Side-chain swaps in a minibinder against 2-iminobutanoate/2-iminopropanoate deaminase

The surface we are looking at is one face of a helix, the loop leading into it, and a few neighboring residues, a mix of hydrophobic, polar and charged side chains. It belongs to 2-iminobutanoate/2-iminopropanoate deaminase from Acidobacteriota, and a 92-residue minibinder covers it with two helices. Every structure and outcome here is computed, with no experiment behind it.

Here is the target: MNLMKSARTKQSLVLAALITLSASATAFAQNKVIGFTKGTPLSEGYIAGNTLYIAGHIGTDAQGKVIGIDITQQTTNAIVAVKKVIEDAGFQDADIVSVTIYVTDLNDVPAMNAVYKKLIPDPKPARATVQVAGLIGGAKIEISAIAVKH

And here is the starting binder: SVEELKALFKAFKALYKQYIPLLREYNDLQDELKNNKKLSDKDRKEIKKEIAEVKAEINAVFAPMVVLLSAMQEVRKFIYATGGKEDPDDDD

Here is the predicted structure of the unmutated complex.
Amino acid sequence: MNLMKSARTKQSLVLAALITLSASATAFAQNKVIGFTKGTPLSEGYIAGNTLYIAGHIGTDAQGKVIGIDITQQTTNAIVAVKKVIEDAGFQDADIVSVTIYVTDLNDVPAMNAVYKKLIPDPKPARATVQVAGLIGGAKIEISAIAVKH
Amino acid sequence: SVEELKALFKAFKALYKQYIPLLREYNDLQDELKNNKKLSDKDRKEIKKEIAEVKAEINAVFAPMVVLLSAMQEVRKFIYATGGKEDPDDDD
């Protein structure tokens, strides 16, 4: 079975790659705020000096409509969302210095760590991992982070 | 190089475009199984079969997505280490 039957949709990727590789200012509060929409309760990221504060992200797609099927996919999707904020802010993944991981089940931590180790660069940031009673959208994981530009 | 990063991102986006509709289908089937009180035992069995099939398709697309994410991370590290200004021929 060929799972690549839709591989022919490529032209938007070049434009999207250029956009995602460049730091882009948000239309709101240009050099300090990432991903804020008026009327919403949070920014995706907030730059104060050389420090980027990254909102908690759960394991959904970019529009928040669908969620990964298990902890592995939700962890991956949450890290991708965190990395997008980092890129949009003009920071690098290596700038991450602090991570907080919220899970609803500590039994998921080994599988979460397997993905985390692959996708978070060395040296690994400081980290807290805690179990909570629940997460928005019934998520299994939420990840927030702090990055410092060096 | 920046060209390598663009190529990796292009491949990732192609897989992502396959992933999201499959994930929606999986989510919808799970919601139907959980919330539809009118399902017969036969209907429930058929939905579970569909869930297993979609899950296999999701996992087939997802595994290479992780590989590409890891590769993009390594290329980004290299670009940062060289200041991002060079166009090195080190992807041979």

Each mutant is built from and compared with the best design so far, which I call the reference. All swaps are in the binder.

We begin with serine 70 to leucine, in the second helix. This mutant is predicted to bind more tightly. Serine only grazes the target's Lys118 and Leu119, whereas leucine rests against Lys118, probably making use of that lysine's hydrocarbon stem. Some packing on target Thr72 and Leu119 is lost elsewhere, but this becomes the reference.

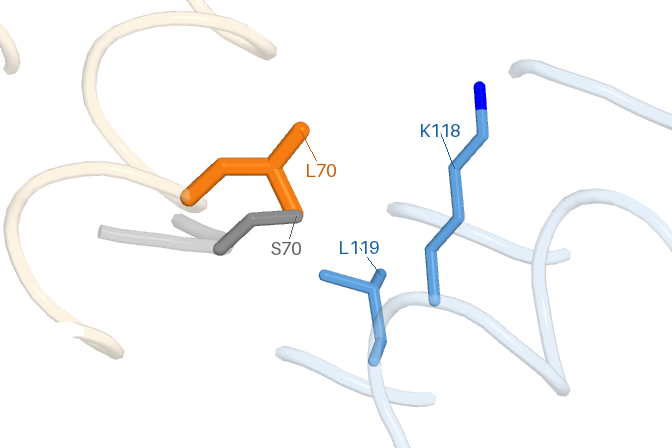
Serine 70 to leucine beside target Lys118 and Leu119, with the old side chain gray, the new one orange and target residues blue. These views use one predicted model apiece and draw its polar contacts as dashes; the text counts only contacts that most of the models share.

Next come leucine 23 to valine and glutamine 73 to methionine. Predicted binding is essentially unchanged. In the first helix, position 23 moves from the target loop's Val66, Ile67 and Gly68 to its Ile69. Methionine gives up hydrogen bonds to target Lys83 and the Lys118 backbone, and lies against Leu119 and Pro121. Gains and losses may cancel, and the reference stays.

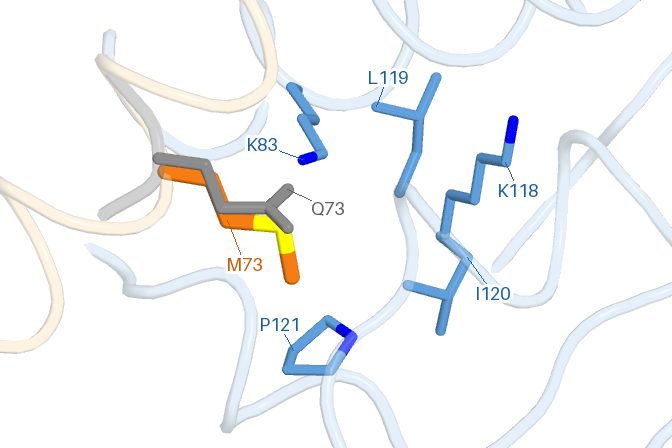
Glutamine 73 to methionine, with target Lys83, Lys118, Leu119 and Pro121.

Tyrosine 16 to histidine, in the first helix, is about neutral in the calculation. Tyrosine only brushes target Thr60, Asp61 and Ala62, and histidine has no lasting contact, so there seems little to lose. The swap is not kept.

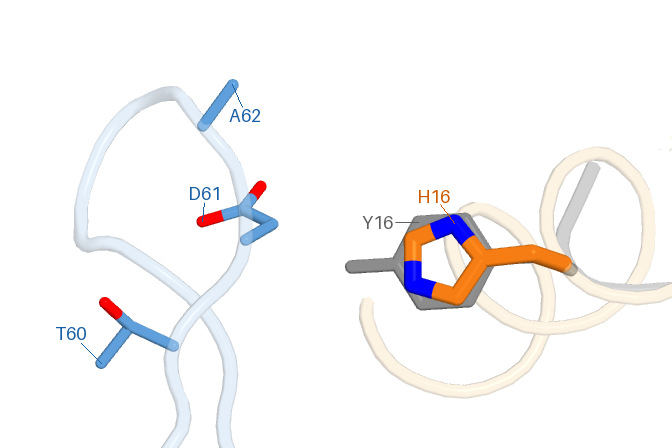
Tyrosine 16 to histidine, with target Thr60, Asp61 and Ala62.

Now take isoleucine 20 to tryptophan, leucine 23 to proline and arginine 24 to asparagine. Together they are predicted to destabilize the complex greatly. The new residues still reach the target loop, with Asn24 hydrogen-bonding to its Asp61, but the binder shifts and its Asn59 loses a hydrogen bond to target Gln73. Proline within a helix is a natural suspect, though it is not tested alone.

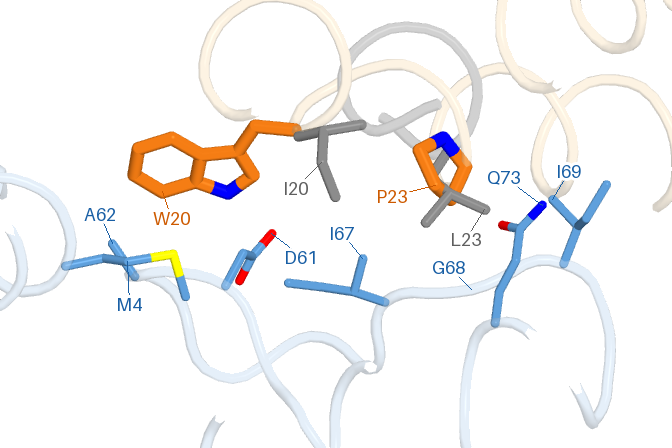
Leucine 23 to proline and isoleucine 20 to tryptophan, with target Asp61, Ala62, Ile67 and Gly68.

For phenylalanine 9 to lysine with tyrosine 16 to lysine, the predicted effect is positive. Phe9 has no stable partner, but Lys9 forms a salt bridge with Glu87 on the target helix. Lys16 makes no persistent contact, so the new charge pair is the likelier cause, though the swaps are not separated. Both enter the reference.

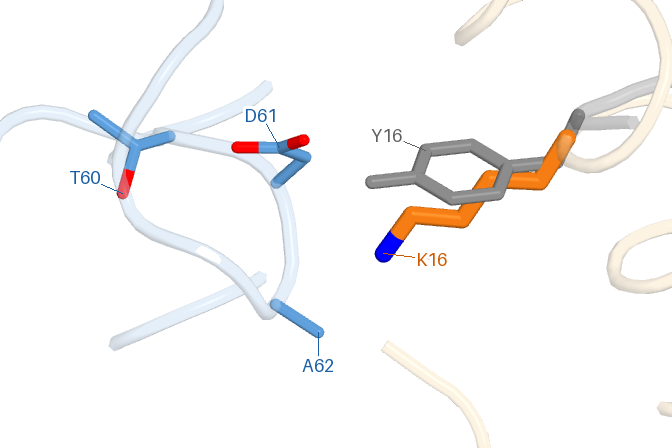
Tyrosine 16 to lysine, with target Thr60, Asp61 and Ala62.

Lysine 55 to histidine, in the second helix, is predicted to impair binding severely. Lys55 lies against target Ile69, and with histidine the binder can no longer be placed reliably. Presumably a short, polar ring cannot replace lysine's long, flexible stem on that hydrophobic side chain.

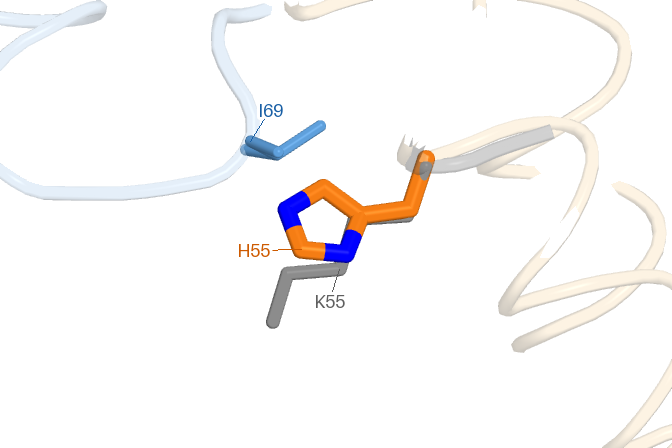
Lysine 55 to histidine, overlaid on the reference pose beside target Ile69.

The next mutant combines tyrosine 26 to leucine, asparagine 59 to valine and aspartate 91 to glutamine. It is strongly disfavored by the calculation, and its placement is uncertain. In the reference, Tyr26 touches target Ile69, and Asn59 makes a hydrogen bond to target Gln73 that valine's side chain cannot. Either change seems more important than that of Asp91, in the binder's tail, which has no regular partner.

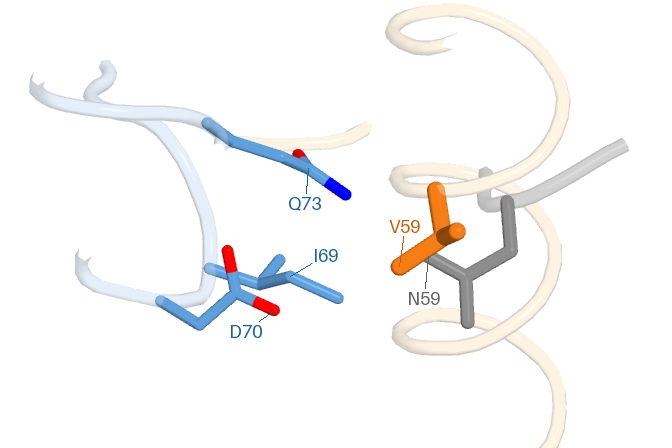
Asparagine 59 to valine, overlaid on the reference pose with target Ile69, Asp70 and Gln73.

With leucine 23 to lysine alone, the design is predicted to bind far more weakly. Leucine sits against target Ile67 and Gly68, and lysine yields no dependable arrangement. I infer that this spot on the loop tolerates a charge poorly.

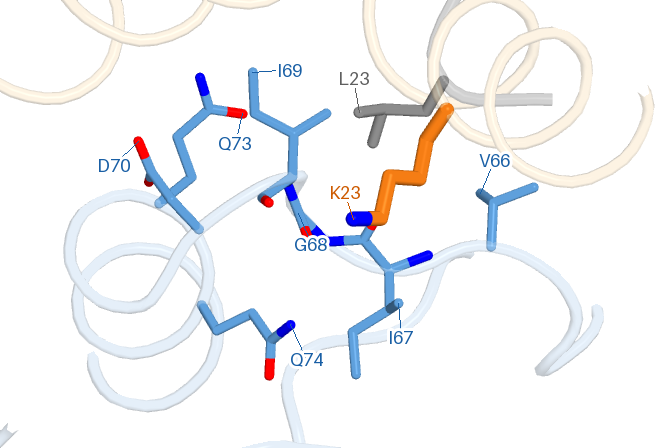
Leucine 23 to lysine, overlaid on the reference pose with target Ile67, Gly68 and Ile69.

Consider tyrosine 19 to asparagine, leucine 23 to threonine and leucine 69 to phenylalanine. The predicted effect is strongly negative. These swaps disturb Tyr19, which hydrogen-bonds to target Gln73 and Asn77, along with the leucines covering target Ile67 and Val80. With no trustworthy model of the mutant, we cannot divide the blame.

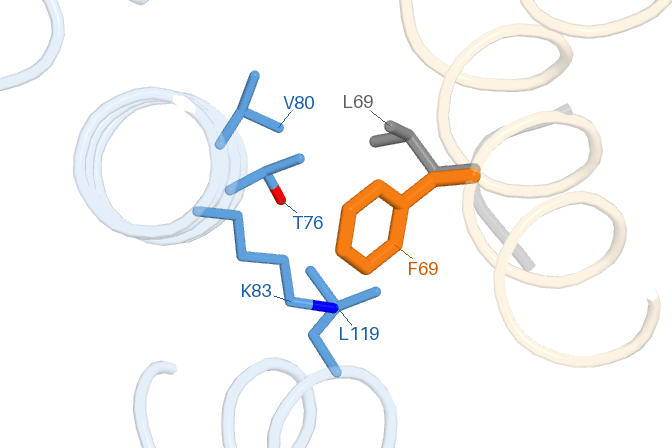
Leucine 69 to phenylalanine, overlaid on the reference pose with target Thr76, Val80, Lys83 and Leu119.

Leucine 70 to arginine, glutamine 73 to tyrosine and aspartate 91 to leucine are together predicted to destabilize the complex badly. No clear binding mode emerges. The binder loses the glutamine that bonds to target Lys83 and the Lys118 backbone, and arginine near those lysines may add repulsion.

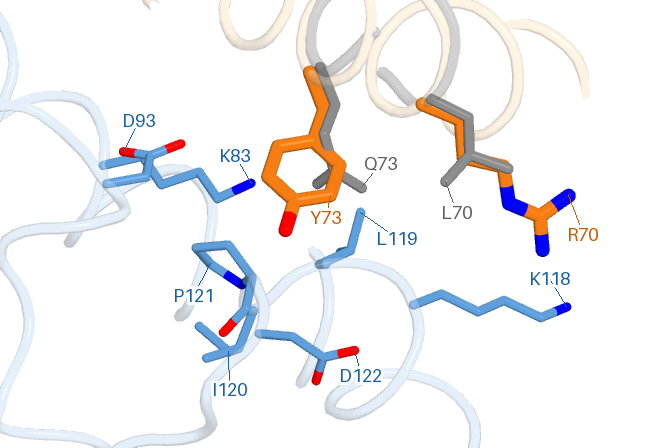
Glutamine 73 to tyrosine and leucine 70 to arginine, overlaid on the reference pose with target Lys83, Lys118 and Leu119.

Now take phenylalanine 12 to tyrosine, leucine 23 to valine and arginine 24 to tyrosine. This set is predicted to improve binding. Tyr24 replaces a salt bridge to target Asp61 with a hydrogen bond and also leans on target Lys65. Val23 moves to target Ile69, and Tyr12 gains a light touch on target Asn77 and Val80. A ring offering both packing and a hydroxyl may suit the loop, but no swap can take sole credit. All three join the reference.

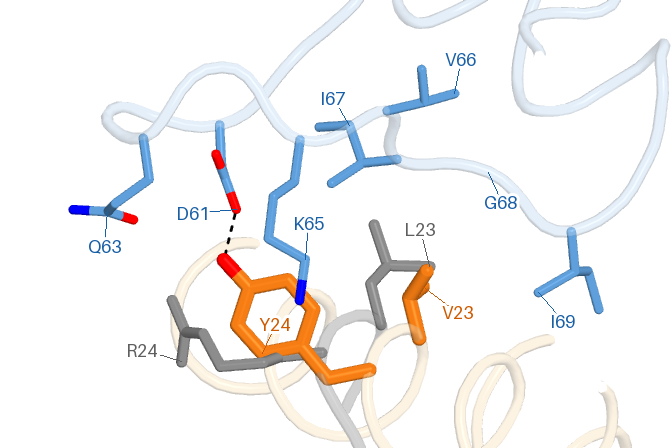
Leucine 23 to valine and arginine 24 to tyrosine, with target Asp61, Lys65, Ile67 and Ile69.

A mutant with tyrosine 24 to tryptophan, phenylalanine 62 to tyrosine and glutamine 73 to leucine is predicted to bind more weakly. Trp24 loses the bond to target Asp61 and hardly reaches Lys65. Leu73 trades hydrogen bonds for packing along a largely charged stretch of the target helix, and the binder shifts. Tyr62 gains hydrogen bonds to target Asn77 and the Gln73 backbone, apparently not enough to compensate.

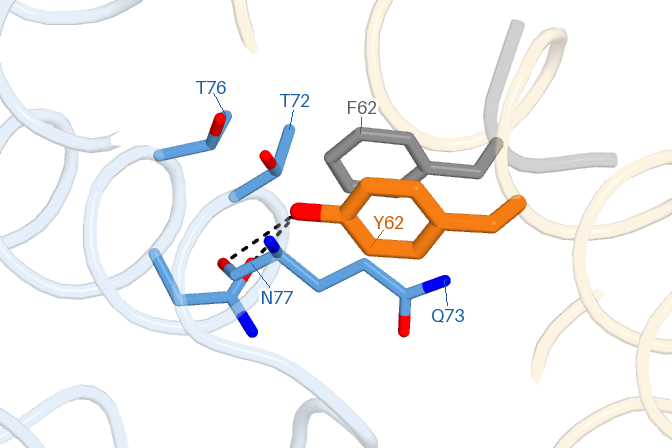
Phenylalanine 62 to tyrosine, with target Thr72, Gln73, Thr76 and Asn77.

Lysine 55 to phenylalanine, asparagine 59 to serine and tyrosine 80 to asparagine are, as a group, heavily disfavored by the calculation. The original residues meet target Ile69, Gln73 and Gln92, respectively. The mutant has no convincing placement, perhaps because contacts toward both ends of the second helix change at once.

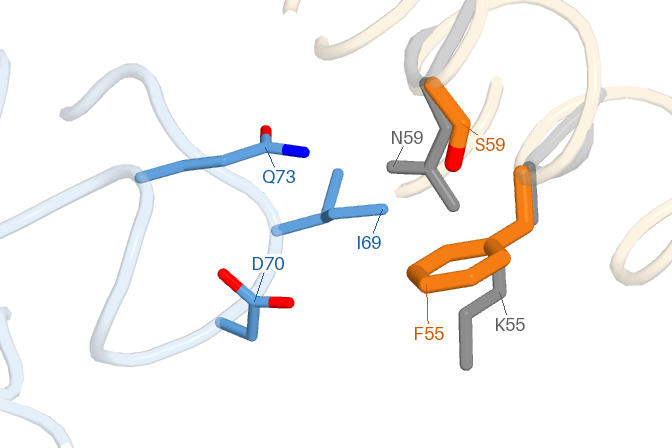
Lysine 55 to phenylalanine and asparagine 59 to serine, overlaid on the reference pose with target Ile69, Asp70 and Gln73.

For tyrosine 24 to lysine with leucine 70 to proline, the predicted effect is negative. Lys24 lets go of target Asp61 and Lys65. Pro70 touches target Leu119 instead of Lys118, and the binder's Gln73 loses its bond to the backbone of that lysine, possibly because proline distorts the helix.

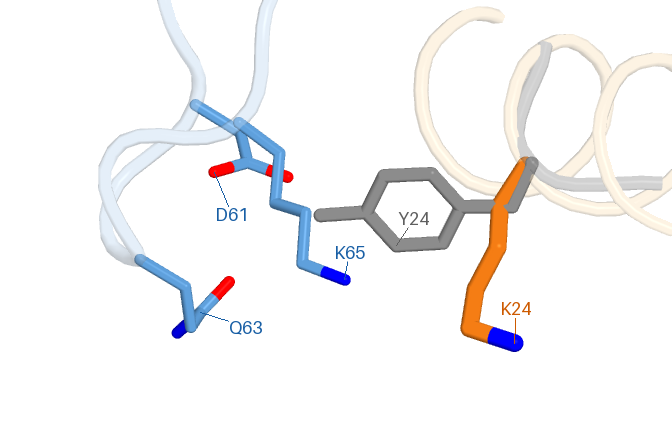
Tyrosine 24 to lysine, with target Asp61, Gln63 and Lys65.

Pairing tyrosine 24 to valine with asparagine 27 to threonine is predicted to impair binding greatly. The bound geometry is unresolved. Asn27 has no steady contact to lose, so I suspect the loss of tyrosine's hold on target Asp61 and Lys65, although these beta-branched replacements may also weaken the helix.

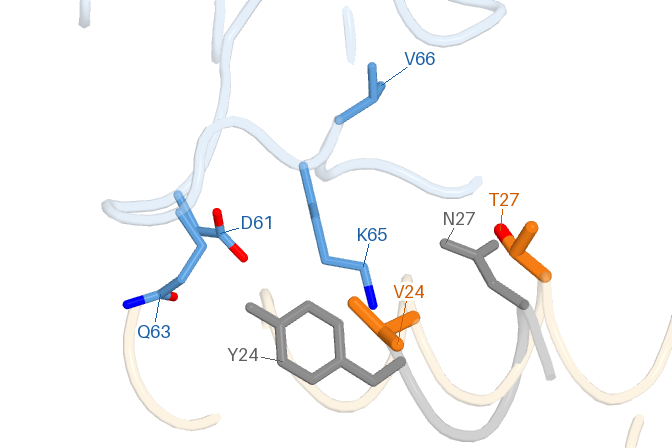
Tyrosine 24 to valine and asparagine 27 to threonine, overlaid on the reference pose with target Asp61, Gln63 and Lys65.

With tyrosine 19 to proline, phenylalanine 62 to serine and tyrosine 80 to leucine, the design is predicted to bind much more weakly. Gone are the rings covering target Ile67, Gln73, Thr76 and Gln92, and a proline enters the first helix. Either could explain why no reliable complex appears.

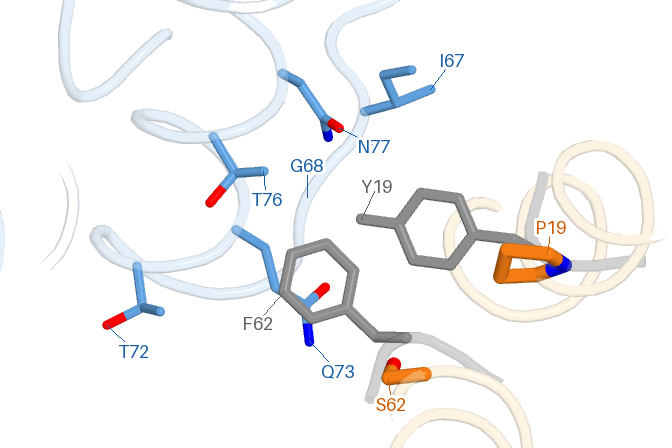
Phenylalanine 62 to serine and tyrosine 19 to proline, overlaid on the reference pose with target Ile67, Gln73, Thr76 and Asn77.

Consider tyrosine 19 to phenylalanine, arginine 76 to alanine and tyrosine 80 to alanine. The calculation strongly disfavors this mutant and cannot settle its position. It lacks the hydroxyl for bonding to target Gln73 and Asn77, the salt bridge to target Glu87, and the ring against target Gln92. Any of these losses may matter.

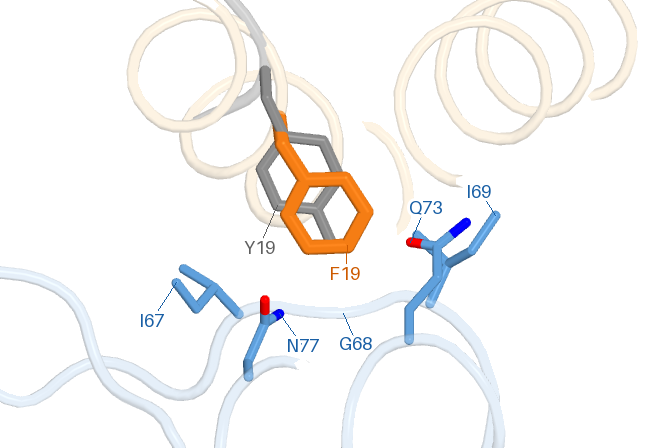
Tyrosine 19 to phenylalanine, overlaid on the reference pose with target Ile67, Gln73 and Asn77.

Tyrosine 12 to glutamate with lysine 55 to leucine has a large negative predicted effect, and gives no credible docked structure. Glutamate may bring a charge near target Val80. Leucine could in principle cover target Ile69 as lysine does, so the contacts do not fully explain this result.

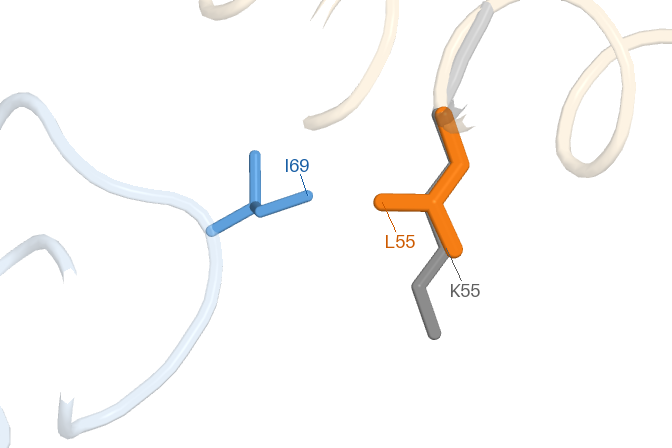
Lysine 55 to leucine, overlaid on the reference pose beside target Ile69.

The best design overall therefore carries Lys9, Tyr12, Lys16, Val23, Tyr24 and Leu70, and is predicted to bind far more tightly than the start.

Here is its sequence: SVEELKALKKAYKALKKQYIPLVYEYNDLQDELKNNKKLSDKDRKEIKKEIAEVKAEINAVFAPMVVLLLAMQEVRKFIYATGGKEDPDDDD

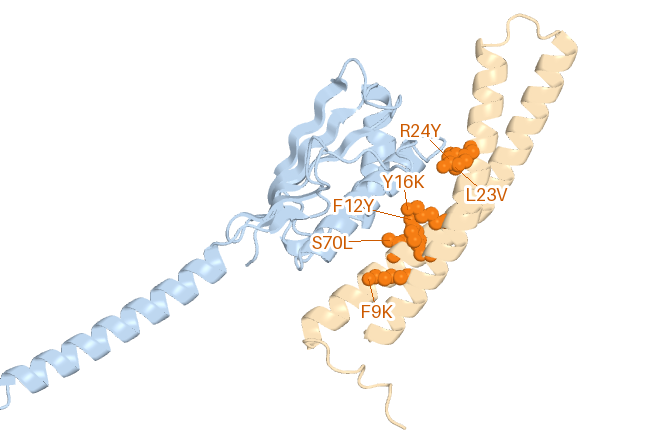
The whole final complex, with the target pale blue, the binder pale orange and side chains that differ from the start as orange spheres.

So what does this target want? Around its Ile69, the predictions favor hydrocarbon from binder Val23, Tyr26, Ile58 and the stem of Lys55, with Tyr24 reaching the loop's Asp61 and Lys65. Along the target helix, they favor hydrogen bonds from binder Tyr19 and Asn59, nonpolar packing from Phe62 and Leu69, and positive charges at 9 and 76 facing target Glu87. Binder Leu70, Gln73 and Tyr80 complete the interface at target Lys118, Lys83 and Gln92.

The clearest things to avoid, because each is tested alone, are lysine at binder position 23 and histidine at 55. Less directly, from combined swaps, the predictions also favor keeping proline out of the helices and retaining the aromatic residues at 19, 24, 26, 62 and 80.